# Reshaping a nanobody against a clan AA aspartic protease

An aspartate followed by threonine and glycine, the catalytic signature of aspartic proteases, marks this binding site. The target is a clan AA aspartic protease from a Bacteroidota bacterium, and the binder is a nanobody of 126 residues.

Target sequence: MFSKRTSINIQMLTIEDDGLHLIVDSEVNGKPCRLLIDTGASRTVFDQNRIFIFIKEGELEQHDKLSTGLGTDSMPTSSTSLSNFNIGELKIENFHAILLDLSHVNASYEKMGYSQIDGVLGSDVLNEYNAIIDYKKRKITLSKKKKK

Starting nanobody: DVQLVESGGGLVQAGGSLRVSCAASGRTSSIHAMGWFRQAPGKEREFVAAILLILKNTYYADSVKGRFTISRDSAKNTVYLQMNSLKPEDTAVYYCAAADDFDVETLARADGYDYWGQGTQVTVSS

Predicted starting complex, target first:
């Protein structure tokens, strides 16, 4: 049994006081999508302020509170289903996307003259697809796990 | 390992302001979230505020929203909690916490954090 692999160039951006940020280009619902690779984020998230580039209004699912808090919620969350989420040759259908406000990190990008990000590629996707981040070659390699 | 040291606690009159600090040391490059919890005598430890270190998002318990501000000085690996309009109900030991990874579902939960400080006492008098 063989796993399909895809290798994608990553852009390395220096952000003042934050060090090196890694950006990968992807495609969501036929539209270009810029993702910050963040191995410390457990979930892949998309910017609630930019999500309507990719989906129509009315496709949001609103969650009033975080269900796992011990009596205190930090913030209401929204989610949506992305029909197509493609990273290189990797094609993910019907991806359940959590939405967060990314205006704070995007303000840092704007200050430095960088294009904004549309989302954050987190450990859920990185682990599911056996991510290898190669700083020397400036690539991320994703592969499917072997068949069950 | 990661060590967290809080400072800046003290006695303040109701309506006053206080800033507490949390300095992180050790293997701090692995930390992606930091937060503040507090514990009043006879109560469970409760969430106060959190900040994501790369994404810079901030989160607040409803009881402190609009009065408290969490911020970070990345050059010093230090997180602050500016507490304004203090009330006697804010009296507690304030604990700094840090996590290697963050998940939105656990940011308000103590078990979402890997490292803890010793705490600093904040007392708000009438």
């Amino acid at each position: 049994m063989f796993s399909k692999r895809t290798s994608i160039n990553i852009q390395m951006l220096t952000i003042e006081d934050d060090g090196l940020h890694l950006i990968v280009d992807s495609e969501v619902n036929g539209k270009p999508c810029r993702l910050l690779i963040d191995t410390g984020a457990s979930r892949t998230v998309f910017d609630q302020n930019r999500i309507f580039i990719f989906i129509k209004e009315g496709e949001l699912e609103q969650h009033d509170k975080l269900s796992t808090g011990l009596g205190t919620d930090s913030m209401p969350t929204s989610s949506t289903s992305l029909s197509n989420f493609n990273i290189g040759e990797l094609k993910i259908e019907n991806f359940h996307a959590i939405l967060l406000d990314l205006s704070h990190v995007n303000a840092s990008y704007e200050k430095m003259g960088y294009s904004q990000i549309d989302g954050v590629l987190g450990s859920d996707v990185l682990n599911e697809y056996n991510a290898i981040i190669d700083y020397k070659k400036r690539k991320i390699t994703l592969s499917k796990k072997k068949k069950k | 390992d990661v060590q967290l040291v809080e400072s800046g606690g003290g006695l303040v009159q109701a309506g006053g302001s206080l800033r507490v600090s949390c300095a992180a040391s050790g293997r701090t490059s692995s930390i992606h979230a930091m937060g503040w919890f507090r514990q009043a005598p006879g109560k469970e430890r409760e969430f106060v505020a959190a900040i994501l270190l790369i994404l810079k998002n901030t989160y607040y318990a409803d009881s402190v929203k609009g009065r408290f501000t969490i911020s970070r000085d990345s050059a010093k690996n230090t997180v602050y909690l500016q507490m304004n309009s203090l009330k006697p109900e804010d009296t507690a030991v304030y604990y700094c916490a840090a996590a290697d990874d963050f998940d939105v579902e656990t940011l308000a939960r103590a078990d979402g954090y890997d490292y803890w400080g010793q705490g600093t006492q904040v007392t708000v008098s009438s």

Every structure and outcome here comes from computer prediction, with nothing measured at the bench. Residues are numbered sequentially along each chain, not by an antibody scheme. Each mutant is compared with its parent, the best design so far.

At the start, the nanobody's CDR3 loop lies along target G40 to R43, just past the signature D38, and CDR1 also touches G40. CDR2 reaches target D18, M75 and a hydrophobic patch formed by L102, V105 and V120.

## Y59R

What happens when arginine replaces Y59 in CDR2?

The mutant ranks about level with the parent and is not kept. The tyrosine rests against target M75, and so does the arginine, probably through its aliphatic stem. A new hydrogen bond from binder E105 to target T77 brings no evident advantage.

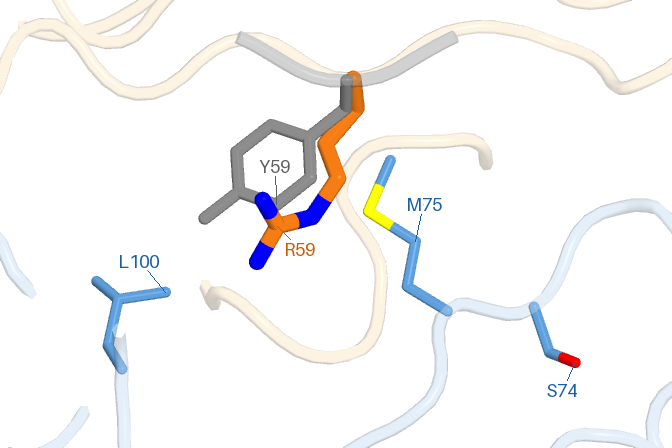
Y59R near target S74, M75 and L100, with the old side chain in gray, the new one in orange and target residues in blue. Throughout, dashed lines are the polar contacts of just the one model drawn; some don't hold up in repeat predictions, and the text doesn't count them.

## Y59G

How does the design fare with Y59G, which removes that side chain?

Predicted affinity is essentially unchanged, and the parent stays. Glycine only grazes target S74 and M75, which suggests that the tyrosine's contact with M75 offers little net benefit.

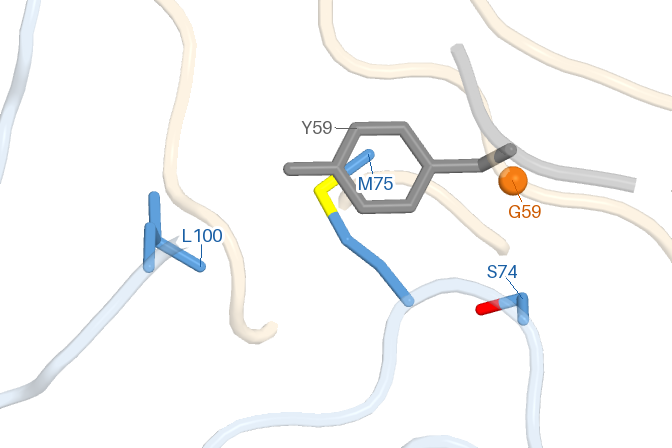
Y59G beside target S74, M75 and L100.

## D103S and V104D

What follows when D103S and V104D move a negative charge one step along CDR3?

The mutant scores far below the parent and is dropped. In the parent, D103 lies against target S42 and V104 against target L100, but the mutant cannot be placed reliably. A carboxylate beside a leucine is a plausible cost, although either substitution could be responsible.

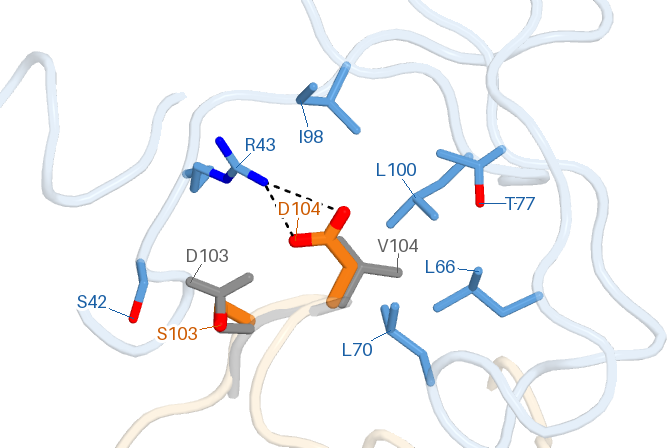
D103S and V104D among target residues including S42, R43, I98 and L100.

## R109H

Does R109H, farther along CDR3, change the ranking?

Hardly at all, so arginine remains. R109 lies against the target loop at T68 and G69, whereas the shorter histidine makes no consistent contact. That packing appears dispensable.

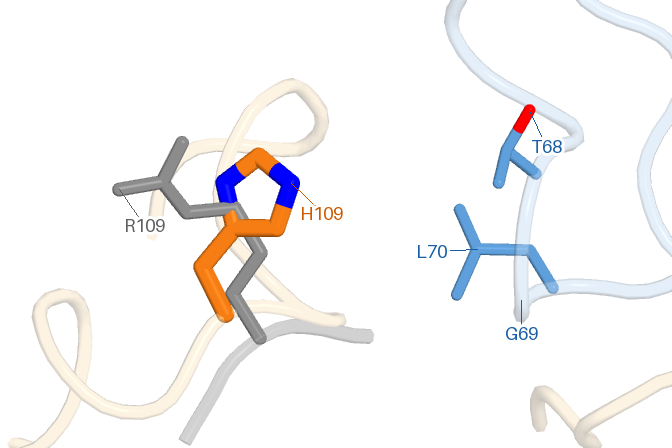
R109H near target T68, G69 and L70.

## F102L and D103E

How does CDR3 respond to F102L together with D103E?

The calculation strongly disfavors the pair, and neither is kept. The parent's F102 packs against target G40 and A41, with main-chain hydrogen bonds to G40 and S42, while its D103 touches S42. The mutant has no dependable pose. Each substitution preserves hydrophobicity or charge, so shape may matter here, though this pair cannot show at which position.

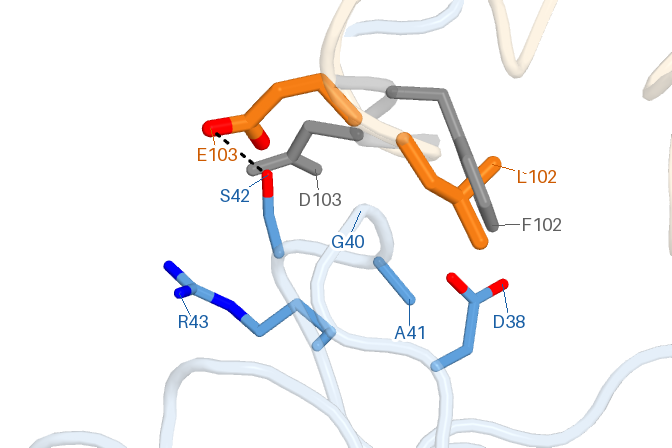
F102L and D103E beside target D38, G40, A41, S42 and R43.

## L107S

What does a small polar side chain do in CDR3, as in L107S?

Predicted affinity decreases, and leucine stays. Neither residue is in steady contact with the target, so direct contacts do not explain the result. Binder D101 does lose its packing against target G40, which may reflect a change in the loop's shape.

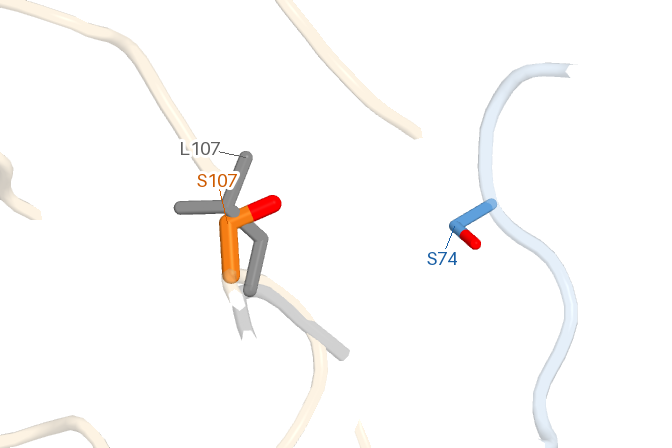
L107S near target S74.

## L53N and T106L

What comes of pairing L53N in CDR2 with T106L in CDR3?

The mutant scores on a par with the parent, which is retained. Binder L53 just brushes target D18, while N53 and both residues at 106 make no lasting contact. Elsewhere, binder E105 gains a hydrogen bond to target T77, and binder K56 loses its bond to target S108. Both substituted positions seem peripheral.

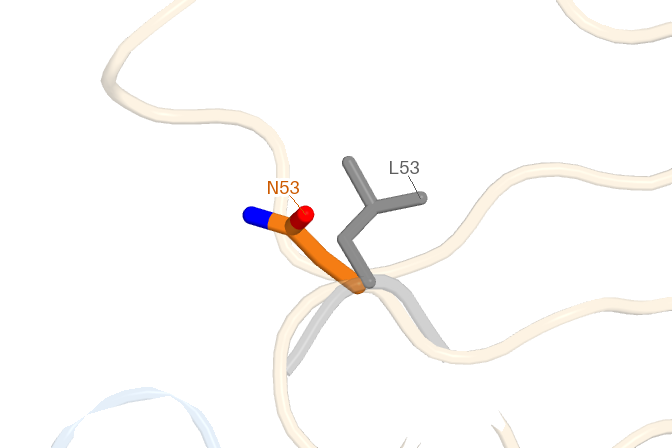
L53N, with no target residue near enough to be drawn.

## L55A and R109Y

Where does a mutant with L55A and R109Y rank?

It ranks far lower and is set aside. The parent's L55 nestles against target L102, V105 and V120, and its R109 against target T68 and G69; no trustworthy arrangement emerges for the mutant. Since histidine is tolerated at 109, lost hydrophobic bulk at 55 is the likelier cause, but tyrosine may carry its own penalty.

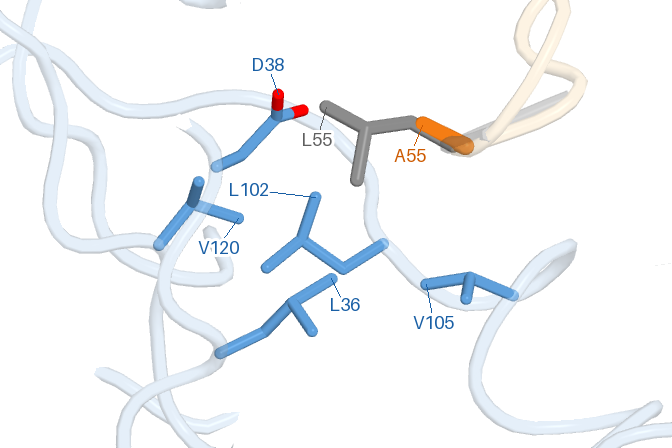
L55A, laid onto the parent's pose, with target L36, D38, L102, V105 and V120.

## F102A and R109P

What is the effect of combining F102A and R109P in CDR3?

Predicted affinity decreases sharply, and the parent stands. The mutant's placement is too uncertain to describe. Alanine removes the ring from beside target G40 and A41, while proline restricts the binder's backbone near target T68 and G69. Either could unsettle the loop.

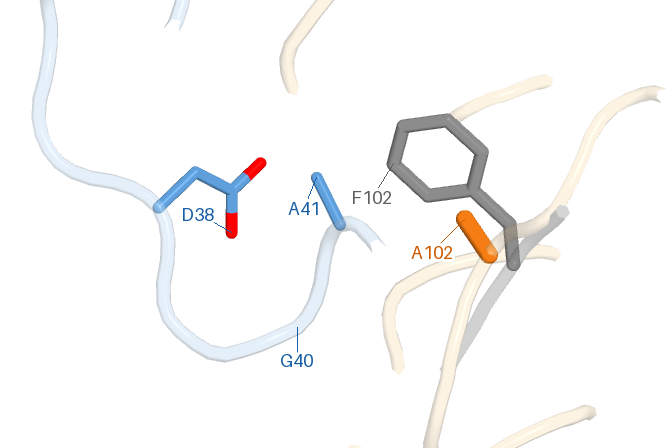
F102A next to target D38, G40 and A41.

## Y59L

How does leucine compare with tyrosine in Y59L?

The mutant ranks higher and becomes the parent. Where tyrosine packs against target M75, leucine meets both S74 and M75. Binder L52 and N57 also close in on M75, and binder H32 gains a hydrogen bond to target D38.

Arginine and glycine bring no gain here, so removing the ring is not enough. A compact, branched hydrophobic side chain probably lets CDR2 fit more snugly around the flexible methionine.

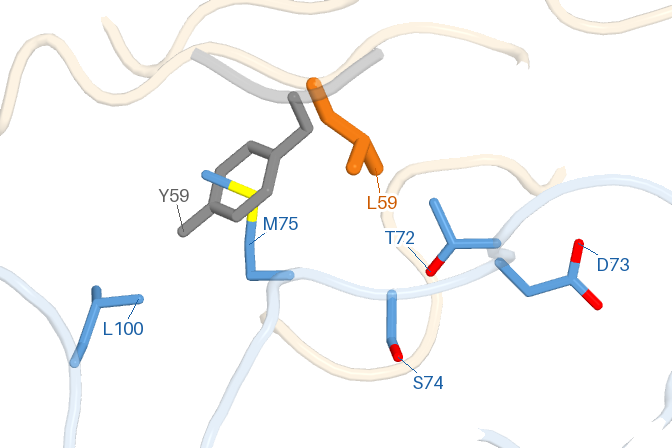
Y59L with target T72, D73, S74, M75 and L100.

## F102L

What does F102L do on its own in the new parent?

It is heavily disfavored by the calculation, so phenylalanine stays. The parent's packing and hydrogen bonds along target G40 to S42 give way to a complex with no reliable pose. Hydrophobicity alone seems insufficient: a flat ring may suit the exposed backbone around G40 and steady the binder's main chain there.

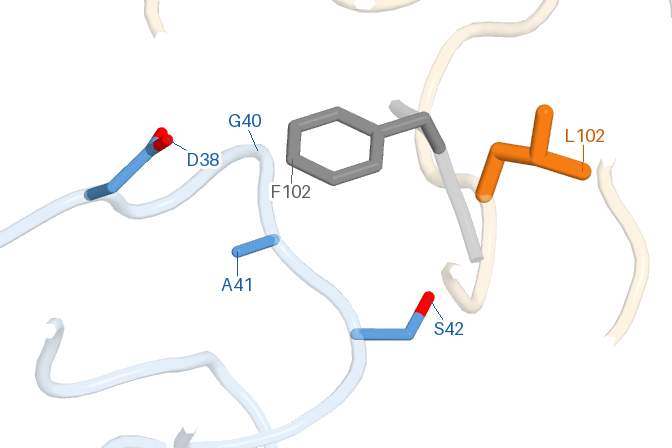
F102L beside target D38, G40, A41 and S42.

## E105L

What happens when E105L exchanges a CDR3 charge for a hydrophobic side chain?

Predicted affinity increases, and E105L is carried forward with Y59L. The glutamate's salt bridge to target R43 is replaced by leucine packing against target R43 and L70. Binder L107 gains a main-chain hydrogen bond with target D73, while binder H32 loses its bond to target D38.

Exposed salt bridges often contribute little because water competes for both partners. Leucine may gain more by covering the arginine's stem and helping CDR3 settle against the neighboring target loop.

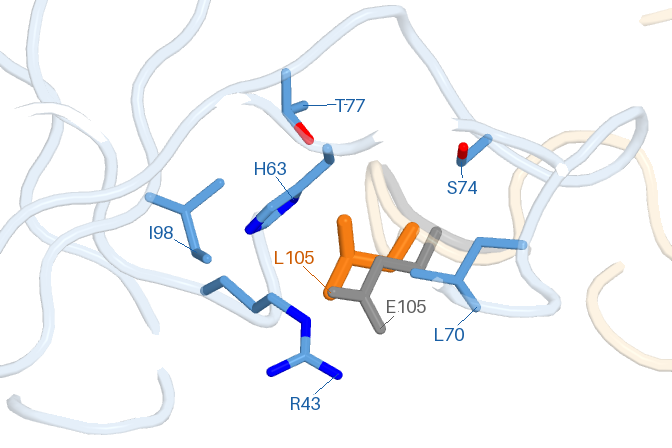
E105L among target R43, H63, L70, S74, T77 and I98.

## L107D

How is a new negative charge received in L107D?

The mutant scores far below the parent and is discarded. L107 now lies against target M75 as well as bonding to the backbone of target D73, and with aspartate no credible pose is found. A carboxylate would be a poor partner for methionine and might also be repelled by D73.

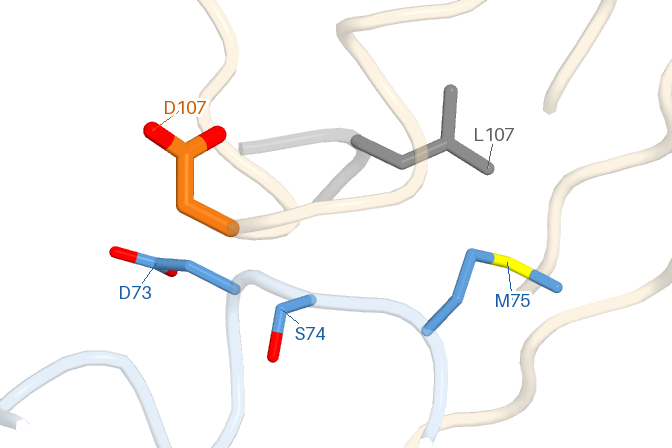
L107D, laid onto the parent's pose, with target D73, S74 and M75.

## L59Y and D103T

What results when L59Y restores the tyrosine alongside D103T?

The mutant ranks much lower, and the parent is unchanged. Tyrosine keeps contact with target M75 but gives up target S74. The parent's D103 packs against target S42 and R43 and forms a salt bridge with R43, whereas threonine merely skims S42.

Binder N57 and D101 lose their packing on target M75 and G40, respectively, and binder V104 loses a main-chain bond to M75, although binder H32 regains its bond to target D38. Undoing Y59L probably contributes, and so may the lost charge, but their shares cannot be separated.

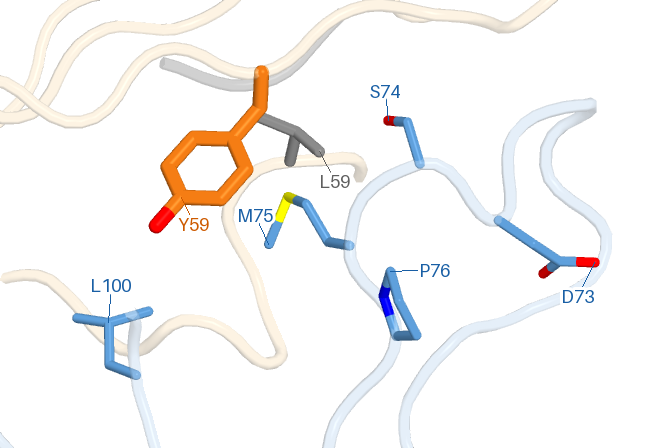
L59Y near target D73, S74, M75, P76 and L100.

## F102S

How does the small, polar serine of F102S fare?

Predicted affinity decreases steeply, and the substitution is rejected. Serine keeps the main-chain hydrogen bonds with target G40 and S42 but lacks phenylalanine's packing on G40 and A41. The nanobody shifts, bringing its I54 to target D38 and its L55 and N57 to target H104. Losses include a salt bridge between framework R72 and target D18.

Together with F102L, this suggests that the ring supplies a fit that backbone bonds alone cannot.

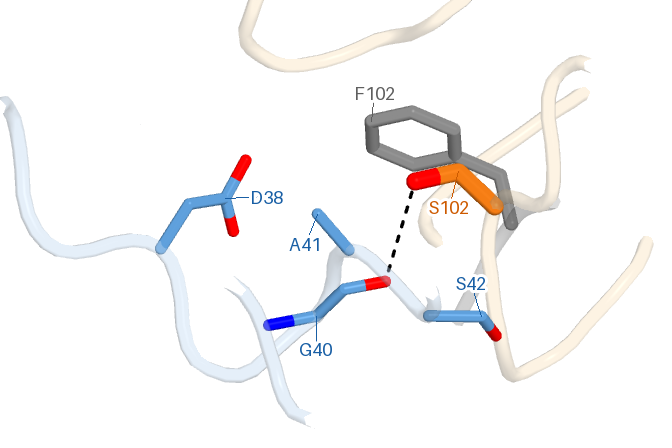
F102S beside target D38, G40, A41 and S42.

## D101N and L107I

What do D101N and L107I achieve together in CDR3?

The calculation favors the pair, and both join the parent. N101 touches target G40 as the aspartate does, and I107 preserves leucine's backbone bond to target D73 and packing on target M75. What is new is a hydrogen bond from the backbone of binder V104 to target S74.

Removing a negative charge in the vicinity of target D38 could help, as could a β-branched residue that stiffens the loop. Neither substitution is tested alone, so neither can take the credit.

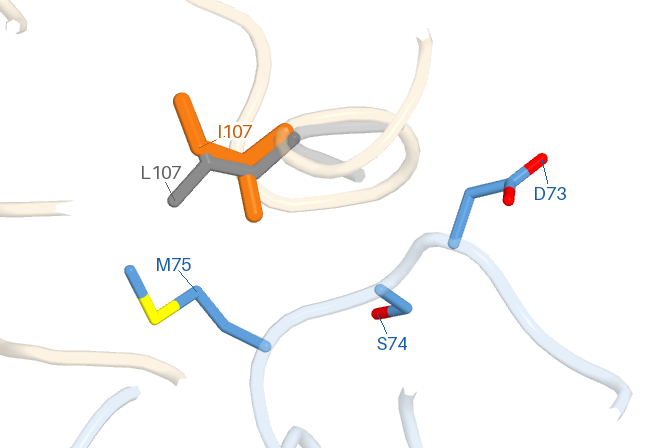
L107I with target D73, S74 and M75.

## L55S

What happens when L55S puts a hydroxyl in CDR2?

The mutant scores below the parent and is not kept. Leucine packs against target V120 and makes a main-chain hydrogen bond with target V105, while serine only lightly meets target H21, L36, D38 and V105. The binder moves: its I54 and K56 find new partners, but its L52 and N57 leave target M75, and K56 loses its bond to target S108. Serine is probably too small and polar for this hydrophobic patch.

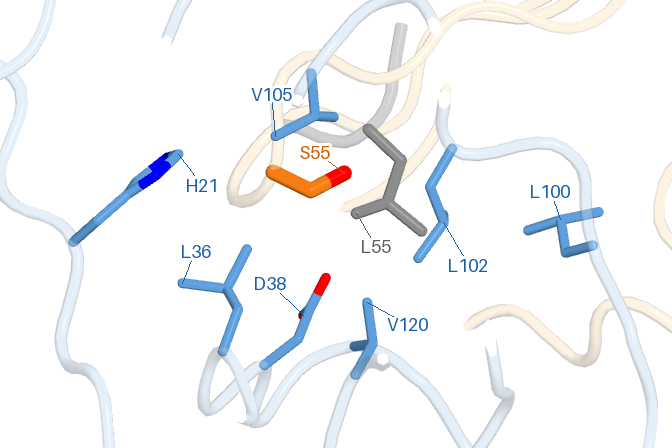
L55S among target residues including H21, L36, D38, V105 and V120.

## The resulting design

Which design comes out on top?

The nanobody carrying Y59L, D101N, E105L and L107I ranks far higher than the starting design, and its interface is predicted with confidence.

Final sequence: DVQLVESGGGLVQAGGSLRVSCAASGRTSSIHAMGWFRQAPGKEREFVAAILLILKNTLYADSVKGRFTISRDSAKNTVYLQMNSLKPEDTAVYYCAAADNFDVLTIARADGYDYWGQGTQVTVSS

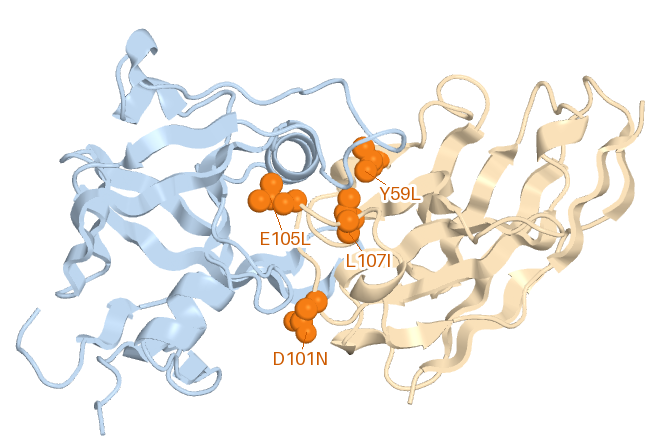
The whole final complex, with the target in pale blue, the binder in pale orange and side chains that differ from the start as orange spheres.

## What does this target want from a binder?

The predictions favor a CDR3 that bonds through its main chain to both the G40 to S42 and the D73 to M75 stretches of the target. At the first, they favor phenylalanine at binder position 102, where leucine and serine each cost heavily. Aspartate at 103, paired with target R43, is the prudent choice, though it is only ever replaced alongside another substitution.

Target M75 is best surrounded by aliphatic side chains, supplied here by binder L52, L59, V104 and I107. Isoleucine at 107 is favored jointly with a neutral asparagine at 101, and leucine is preferred to glutamate at 105, even beside target R43. In CDR2, the predictions favor keeping L55 against the hydrophobic patch around target V120. Binder K56 and R72 form modelled salt bridges with target D18, though neither is tested by substitution.

The calculations argue against losing the ring at binder position 102, placing a small polar residue at 55, or putting serine or aspartate at 107. Positions 53, 106 and 109 look more forgiving, at least for the asparagine, leucine and histidine tried in the starting design.